Researcher: This site is a helical surface where greasy side chains lie among acids, serines and histidines. How does a nanobody cover the nonpolar parts without burying polar groups that have no partner? The target is the PTS lactose/cellobiose transporter subunit IIA from Erysipelotrichaceae.

Target sequence: MNKEECQLIACSVIANAGSAYDCFISAVKEADKGAFEAAENLMKNGDEYLLNAHRAQTDLLNAEMRGEEIPIGILMVHAQDHFMHAMTYKQSAADLIRLYKKMEGVKE

Starting nanobody: QVQLVESGGGLVQPRGSLRLSCAASGFTDDIYVMSWYRQAPGKEREMVSTIEAKDGFTNYSDSVKGRFTISRDNAKNTVYLHMNSLKPEDTAVYYCNAYDPRNNPWGQGTQVTVSS

Here is the predicted structure of the unmutated complex.
Amino acid sequence: MNKEECQLIACSVIANAGSAYDCFISAVKEADKGAFEAAENLMKNGDEYLLNAHRAQTDLLNAEMRGEEIPIGILMVHAQDHFMHAMTYKQSAADLIRLYKKMEGVKE
Amino acid sequence: QVQLVESGGGLVQPRGSLRLSCAASGFTDDIYVMSWYRQAPGKEREMVSTIEAKDGFTNYSDSVKGRFTISRDNAKNTVYLHMNSLKPEDTAVYYCNAYDPRNNPWGQGTQVTVSS
Repeated sequence: MNKEECQLIACSVIANAGSAYDCFISAVKEADKGAFEAAENLMKNGDEYLLNAHRAQTDLLNAEMRGEEIPIGILMVHAQDHFMHAMTYKQSAADLIRLYKKMEGVKE
Repeated sequence: QVQLVESGGGLVQPRGSLRLSCAASGFTDDIYVMSWYRQAPGKEREMVSTIEAKDGFTNYSDSVKGRFTISRDNAKNTVYLHMNSLKPEDTAVYYCNAYDPRNNPWGQGTQVTVSS
């Protein structure tokens, strides 16, 4: 894998993680308004973006395990921070939505 | 429908300056990362700089650090490369690249020539 390919993958991870994070933020805002169906749809959309980012990471890991050299730079390290940030916030968003449902008396 | 159009290239003398622009159109709500790459004749394309839309994070190749500055106007979906202290080694076609989660388009390139 050449350096450019690695850089493009890193930027794809950043973009997909960013889109996922934005979906989760919006989901919490919709739940705050009581729009729980919209919130659930946004959580699903965010999951789709996270899956795309995770798939790119898995492809890199598999290539390295096959003995390919992966030219990792600072941009890839930074991309992982974005991915982990979105993954972590997903759980918080789900908990907040659950809390908003309880506050409005919505059954699970 | 997603397009990137570079402009601002030209012929410049050593130690001169140029400002490249890349206008993005047809993207959905947000462009998360925009980058400049360059390719000199007979060489591999290399990343010059990248910028994140939301946090303003920037990164530069060692060859341009301290001389080039990337910036972005989110209102216009435009990224700039301010190039100072230009050297003959900076002669290349400069390409803009942007990251939509589903698309990774490239611009057509703009030529920068630094006279030897």

Modeller: All structures and binding changes here are computed by a model, not measured. Numbering runs sequentially along each chain, without an antibody scheme. Each round modifies the template, meaning the best design so far.

Researcher: What about proline 101 to glycine? This CDR3 proline rests on target Ala15, Asn16 and Tyr49.

Modeller: It is predicted to weaken binding, and the resulting pose is uncertain. Glycine may leave the loop too flexible.

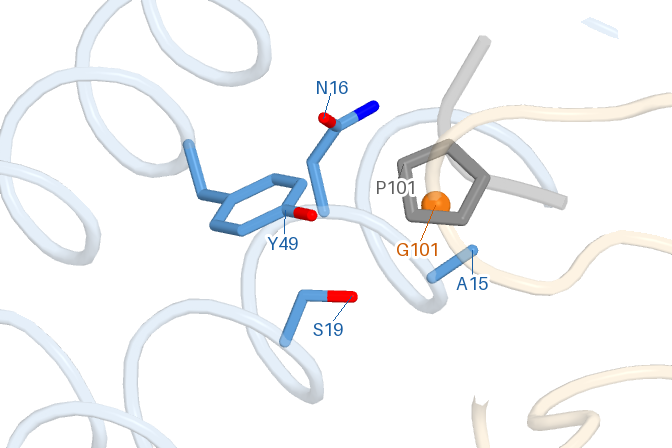
Proline 101 to glycine near target Ala15, Asn16 and Tyr49, with the old side chain gray, the new orange and target residues blue. Dashes in these pictures mark polar contacts in a single prediction; the text goes by what most predictions agree on, which may be fewer bonds.

Researcher: And proline 101 to tryptophan with arginine 102 to tryptophan? Beside that proline, the arginine only grazes target Tyr49.

Modeller: That is a far poorer predicted binder, with no reliable placement. Two large rings may crowd the helix.

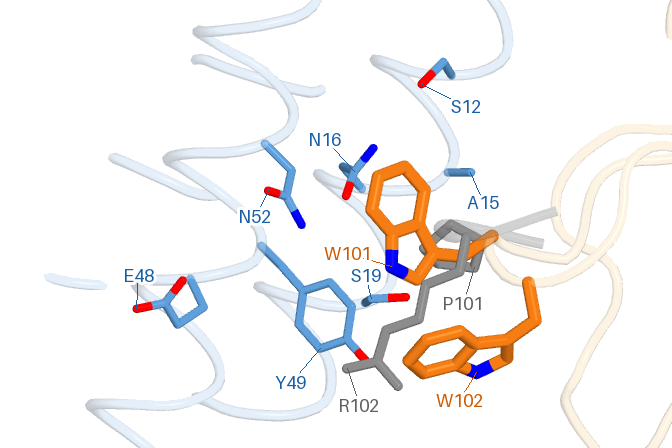
Proline 101 to tryptophan and arginine 102 to tryptophan near target Asn16 and Tyr49.

Researcher: Take tyrosine 32 to phenylalanine with proline 101 to phenylalanine. Tyr32, in CDR1, covers target Ala15, Gly18, Ser19 and Asp22, hydrogen bonding to the aspartate.

Modeller: The modelled interaction gets much weaker, and the geometry is doubtful. The missing hydroxyl or the bulk at 101 could be responsible.

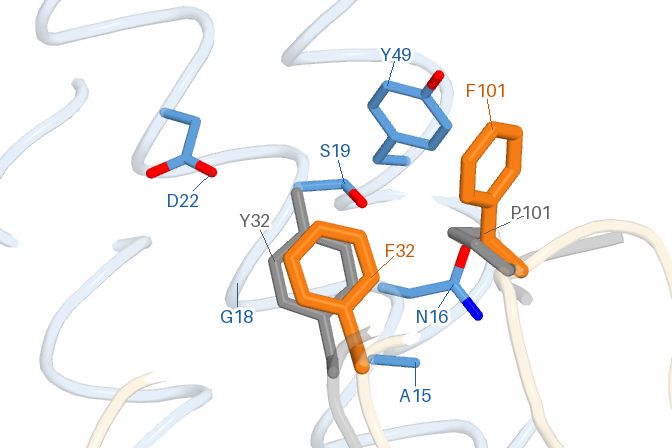
Tyrosine 32 to phenylalanine and proline 101 to phenylalanine near target Asp22 and Tyr49.

Researcher: How does aspartate 55 to alanine fare? This CDR2 residue just brushes target His82.

Modeller: It is computed to be unfavorable, with no trustworthy pose. So faint a contact doesn't explain the loss.

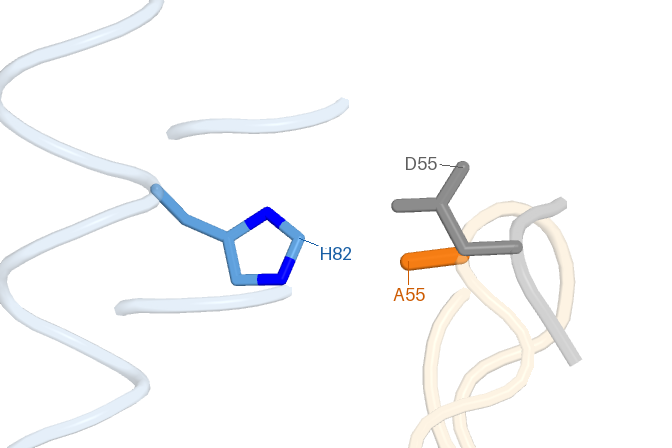
Aspartate 55 to alanine near target His82.

Researcher: And serine 35 to aspartate, in CDR1, at the edge of target Cys11?

Modeller: Predicted binding weakens, and the docking is unsure. A charge may be costly to bury beside cysteine. The starting design remains the template.

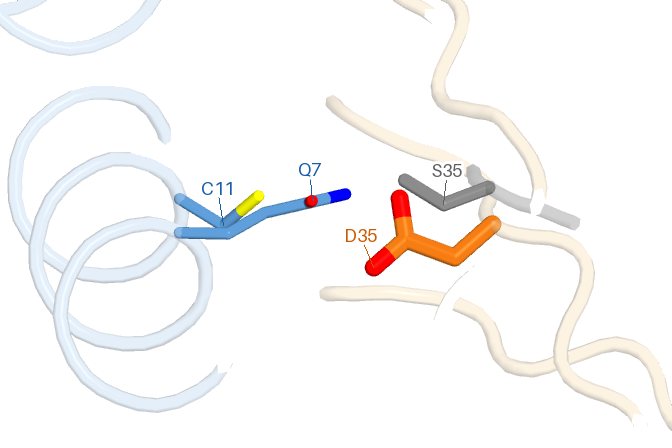
Serine 35 to aspartate near target Gln7 and Cys11.

Researcher: What about tyrosine 99 to phenylalanine? This CDR3 ring lies against target Leu8 and Cys11.

Modeller: It is predicted to strengthen binding greatly, and becomes the template. Phe99 keeps both contacts and adds target Ser12. Binder Pro101 trades target Ala15 for Ser19 and gains a backbone hydrogen bond to Asn16. This largely nonpolar patch probably suits a ring with no hydroxyl to strip of water.

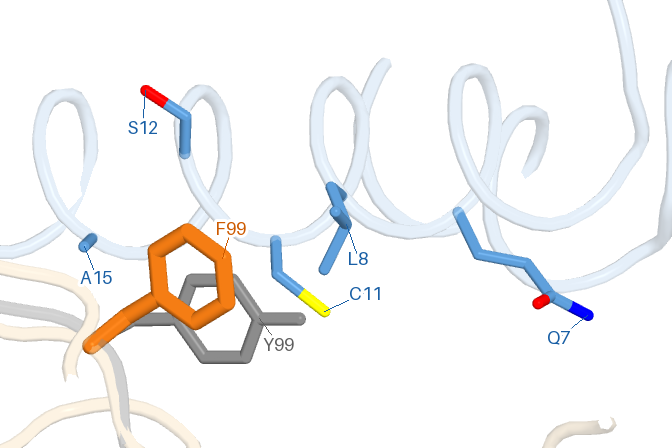
Tyrosine 99 to phenylalanine near target Leu8, Cys11 and Ser12.

Researcher: Consider tyrosine 32 to alanine with proline 101 to leucine. Tyr32 still bonds to target Asp22, while Pro101 meets Asn16, Ser19 and Tyr49.

Modeller: The pair is computed to be strongly unfavorable. Ala32 reaches only target Ala15. Leu101 touches Ala15, Asn16, Ser19 and Tyr49 but loses the backbone bond. Extra packing apparently cannot replace the two hydrogen bonds.

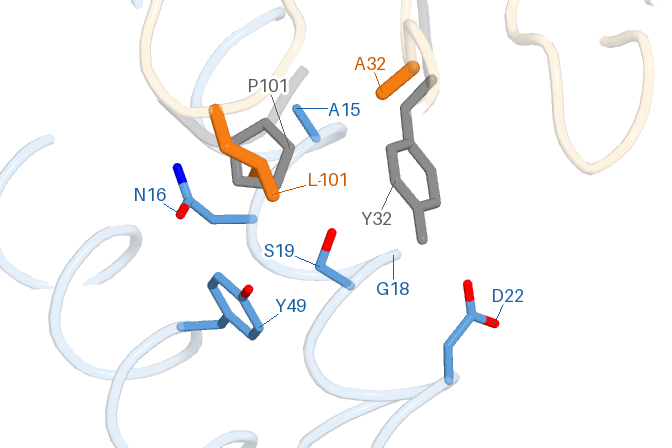
Tyrosine 32 to alanine and proline 101 to leucine near target Asn16 and Asp22.

Researcher: From those same contacts, what about tyrosine 32 to arginine with proline 101 to alanine?

Modeller: This is a better predicted binder and the new template. Arg32 keeps the packing on target Ala15, Gly18 and Ser19, hydrogen bonds to Ser19 and forms a salt bridge with Asp22. Ala101 retains the Asn16 bond and Tyr49 contact. Charge pairing plausibly helps, though neither substitution is isolated.

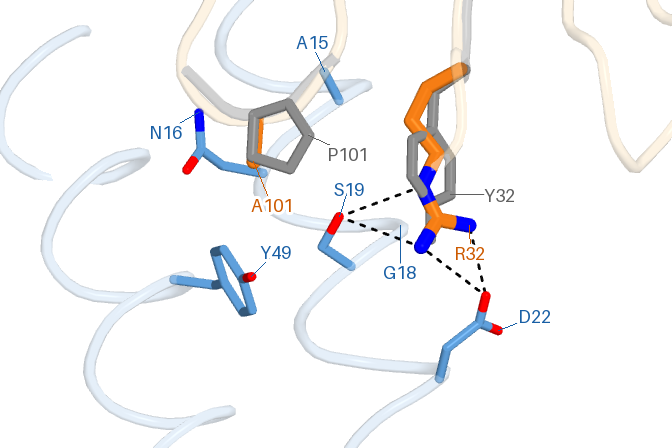
Tyrosine 32 to arginine and proline 101 to alanine near target Asn16, Ser19 and Asp22.

Researcher: And glutamate 52 to tyrosine? This CDR2 acid sits against target Ile14 and hydrogen bonds to His78 and His82.

Modeller: The modelled interaction gets weaker. Tyr52 contacts target Ile14, Leu75 and His78 but makes neither bond, suggesting that the histidines prefer a polar partner to a ring.

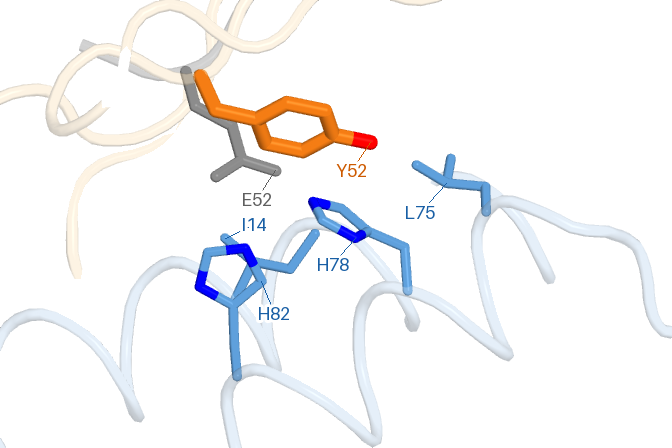
Glutamate 52 to tyrosine near target Ile14, His78 and His82.

Researcher: Take arginine 32 to tryptophan with aspartate 100 to glutamate. Arg32 pairs with target Asp22, and Asp100, in CDR3, skims Ala15.

Modeller: Together they are predicted to weaken binding. Trp32 covers the same target residues and bonds to Ser19, while Glu100 stays marginal. The lost salt bridge is the likelier cause.

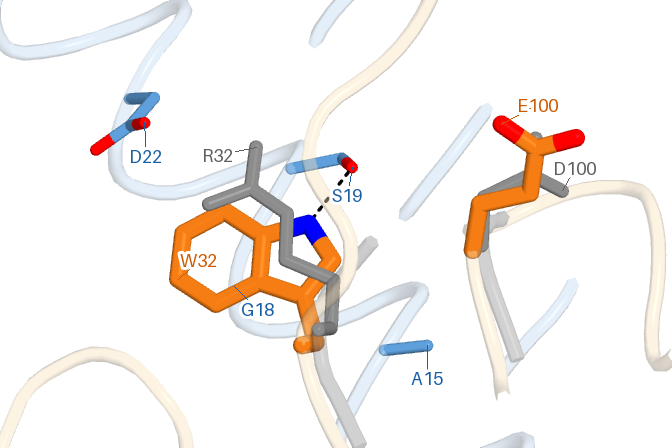
Arginine 32 to tryptophan and aspartate 100 to glutamate near target Ala15 and Asp22.

Researcher: What about alanine 101 to glutamate? The alanine touches target Tyr49, and its backbone bonds to Asn16.

Modeller: That makes a much poorer predicted binder. Glu101 gains a hydrogen bond to target Ser19 but loses the one to Asn16, and binder Arg32 leaves target Gly18. A long, charged side chain seems to disturb both loops.

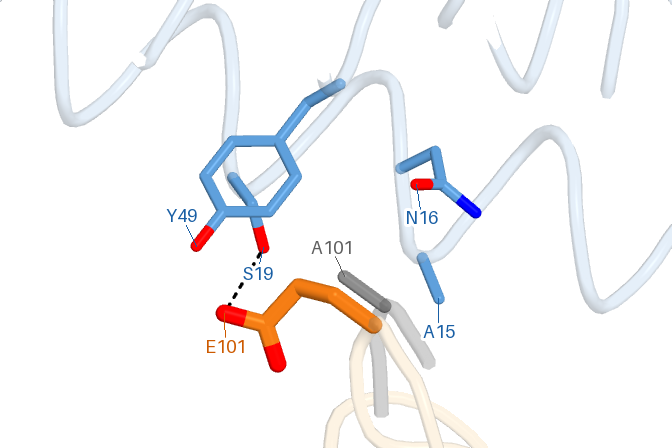
Alanine 101 to glutamate near target Asn16, Ser19 and Tyr49.

Researcher: And glutamate 52 to glutamine with phenylalanine 57 to asparagine? Glu52 bonds to both target histidines, and Phe57, also in CDR2, leans on His78.

Modeller: The combination is computed to be unfavorable. Gln52 keeps both bonds but loses its packing, and Asn57 hardly reaches target His78. Hydrogen bonds alone seem insufficient, whether the charge or the packing is what is missed.

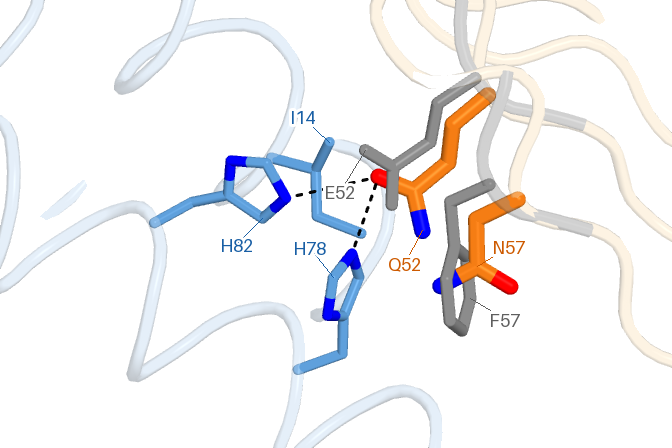
Glutamate 52 to glutamine and phenylalanine 57 to asparagine near target His78 and His82.

Researcher: Consider aspartate 29 to glycine with aspartate 30 to asparagine, in CDR1. Asp29 grazes target Tyr49, and Asp30 sits near the like charge of target Asp22.

Modeller: The modelled interaction weakens. Neither new residue holds a target contact. Removing a repulsion should help, so the contacts don't explain this; glycine may loosen the loop.

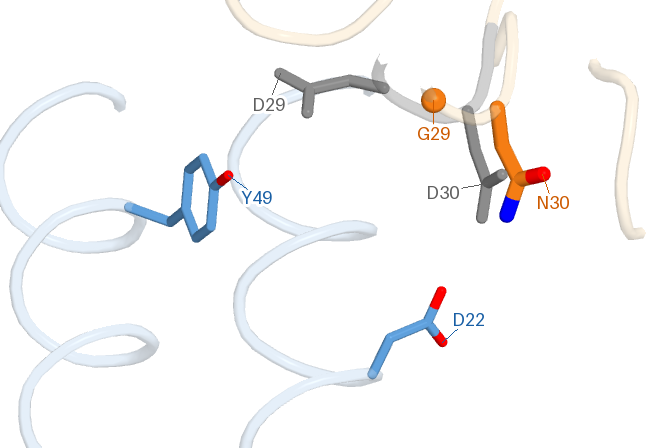
Aspartate 29 to glycine and aspartate 30 to asparagine near target Asp22 and Tyr49.

Researcher: What about arginine 32 to alanine with phenylalanine 57 to proline? They engage target Ser19 and Asp22, and His78, respectively.

Modeller: The result is a poorer predicted binder. Ala32 retains only target Ala15. Pro57 still meets His78, but binder Glu52 stops packing against His82. Losing arginine's polar contacts probably contributes.

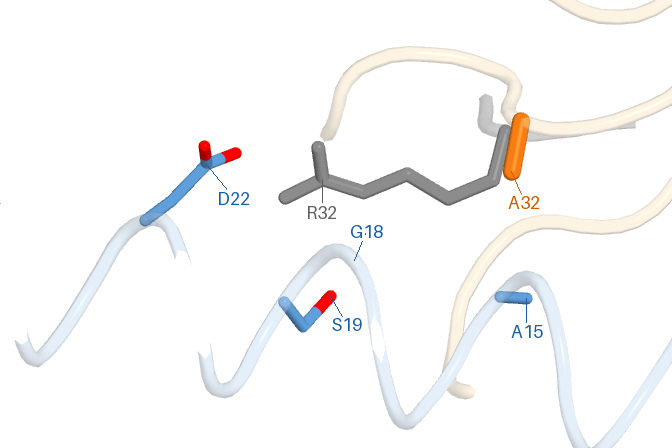
Arginine 32 to alanine near target Ser19 and Asp22.

Researcher: And phenylalanine 99 to tyrosine, where the ring covers target Leu8, Cys11 and Ser12?

Modeller: This reversal is predicted to weaken binding sharply. Tyr99 hydrogen bonds to target Ser12 and shifts from Leu8 toward Ala15. The hydroxyl is now disfavored in two backgrounds, so it apparently costs more than a hydrogen bond repays.

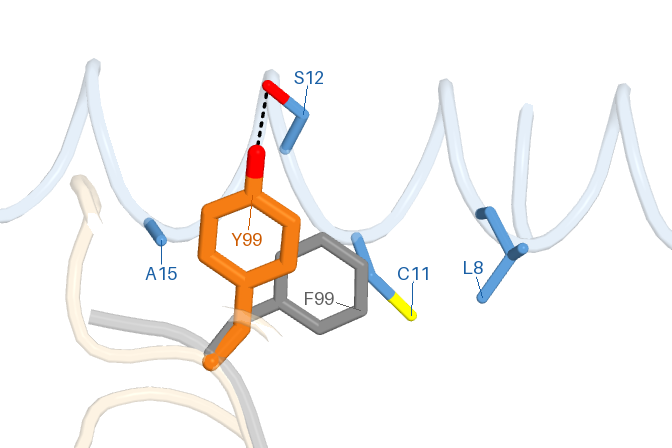
Phenylalanine 99 to tyrosine near target Leu8, Ser12 and Ala15.

Researcher: Take phenylalanine 99 to aspartate with aspartate 100 to isoleucine. Phe99 covers that same patch, and Asp100 skims target Ala15.

Modeller: They are computed to be highly unfavorable. Asp99 bonds to the target's Ser12 backbone and touches Ala15 but abandons Leu8 and Cys11. Ile100 makes no lasting contact. Uncovering the nonpolar patch is the probable cost.

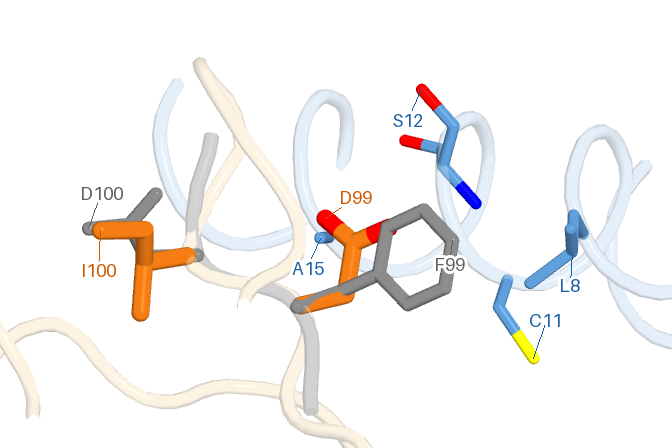
Phenylalanine 99 to aspartate and aspartate 100 to isoleucine near target Leu8, Cys11 and Ser12.

Researcher: What about aspartate 30 to alanine with aspartate 55 to lysine? They lie near target Asp22 and His82, respectively.

Modeller: Predicted binding is essentially unchanged, so the template stays. Neither replacement keeps a target contact. Neither acid looks essential, which leaves the earlier loss with Ala55 unexplained.

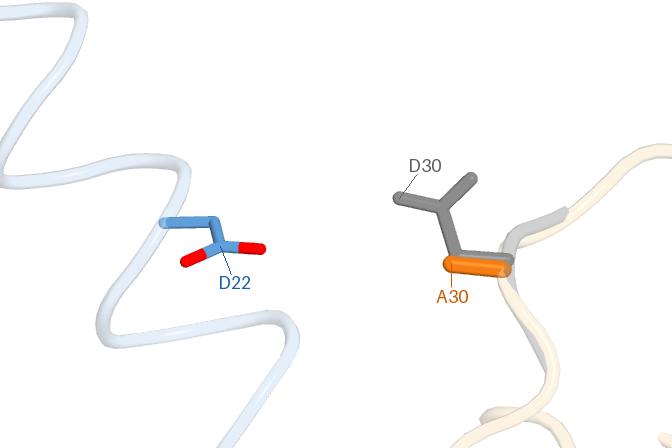
Aspartate 30 to alanine near target Asp22.

Researcher: And arginine 32 to isoleucine with phenylalanine 99 to methionine? The arginine bonds to target Ser19 and Asp22, and the ring spans Leu8 to Ser12.

Modeller: The modelled interaction gets far weaker. Ile32 touches only target Ile14 and Ala15, Met99 misses Leu8, and binder Ala101 loses its bond to Asn16. Being nonpolar seems not to be enough, though the two effects cannot be separated.

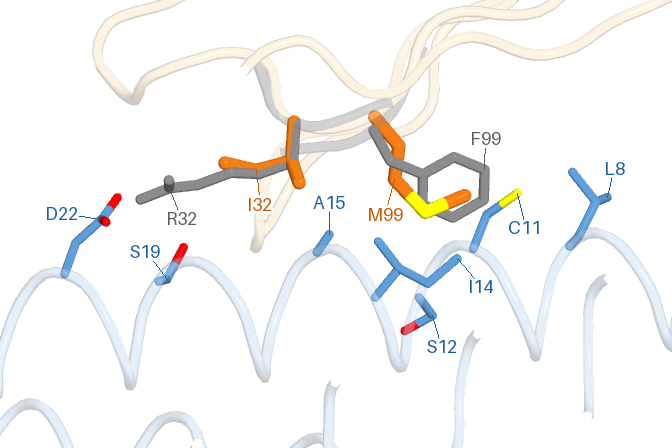
Arginine 32 to isoleucine and phenylalanine 99 to methionine near target Leu8, Ala15 and Asp22.

Researcher: Consider aspartate 30 to asparagine with threonine 50 to valine. Asp30 neighbors target Asp22, and Thr50, in CDR2, brushes Leu75.

Modeller: The pair is computed to be about neutral and is not kept. Asn30 has no stable contact, and Val50 remains peripheral. Asn30 being tolerated here points toward Gly29 as the earlier problem.

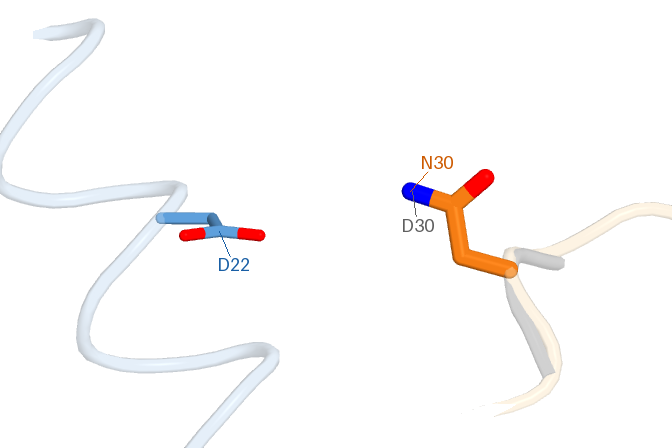
Aspartate 30 to asparagine near target Asp22.

Researcher: Which design is best overall?

Modeller: The one carrying tyrosine 99 to phenylalanine, tyrosine 32 to arginine and proline 101 to alanine. It is a far better predicted binder than the start, with a confidently modelled interface.

Final nanobody: QVQLVESGGGLVQPRGSLRLSCAASGFTDDIRVMSWYRQAPGKEREMVSTIEAKDGFTNYSDSVKGRFTISRDNAKNTVYLHMNSLKPEDTAVYYCNAFDARNNPWGQGTQVTVSS

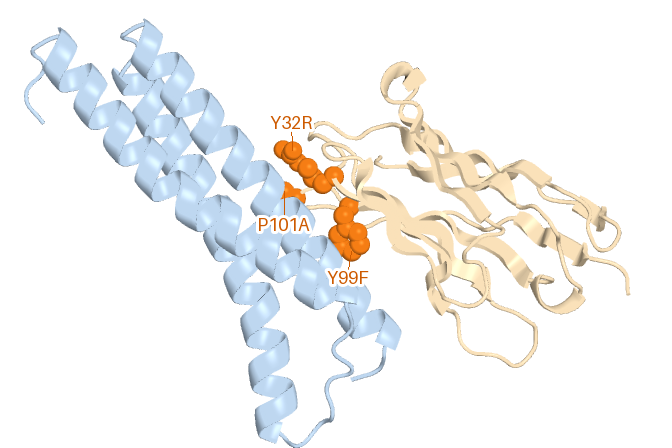
The whole final complex, target pale blue and binder pale orange, with side chains that differ from the start as orange spheres.

Researcher: So what does this target want from a binder?

Modeller: The predictions favor a hydroxyl-free aromatic ring at binder position 99, over target Leu8, Cys11 and Ser12. They favor arginine at 32, reaching target Ser19 and Asp22, together with alanine at 101, whose backbone bonds to Asn16. Glu52 and Phe57 are best kept against the target histidines. Two binder salt bridges, Arg45 to target Glu4 and Lys54 to target Asp22, persist but are untested, as is the packing by binder Val33, Tyr37, Met47 and Trp106.

The predictions argue against polar groups at 99, glycine or long side chains at 101, an acid at 35, and giving up the polar contacts at 32 or 52 for packing alone. Removing the charge at 30 brings no evident predicted gain.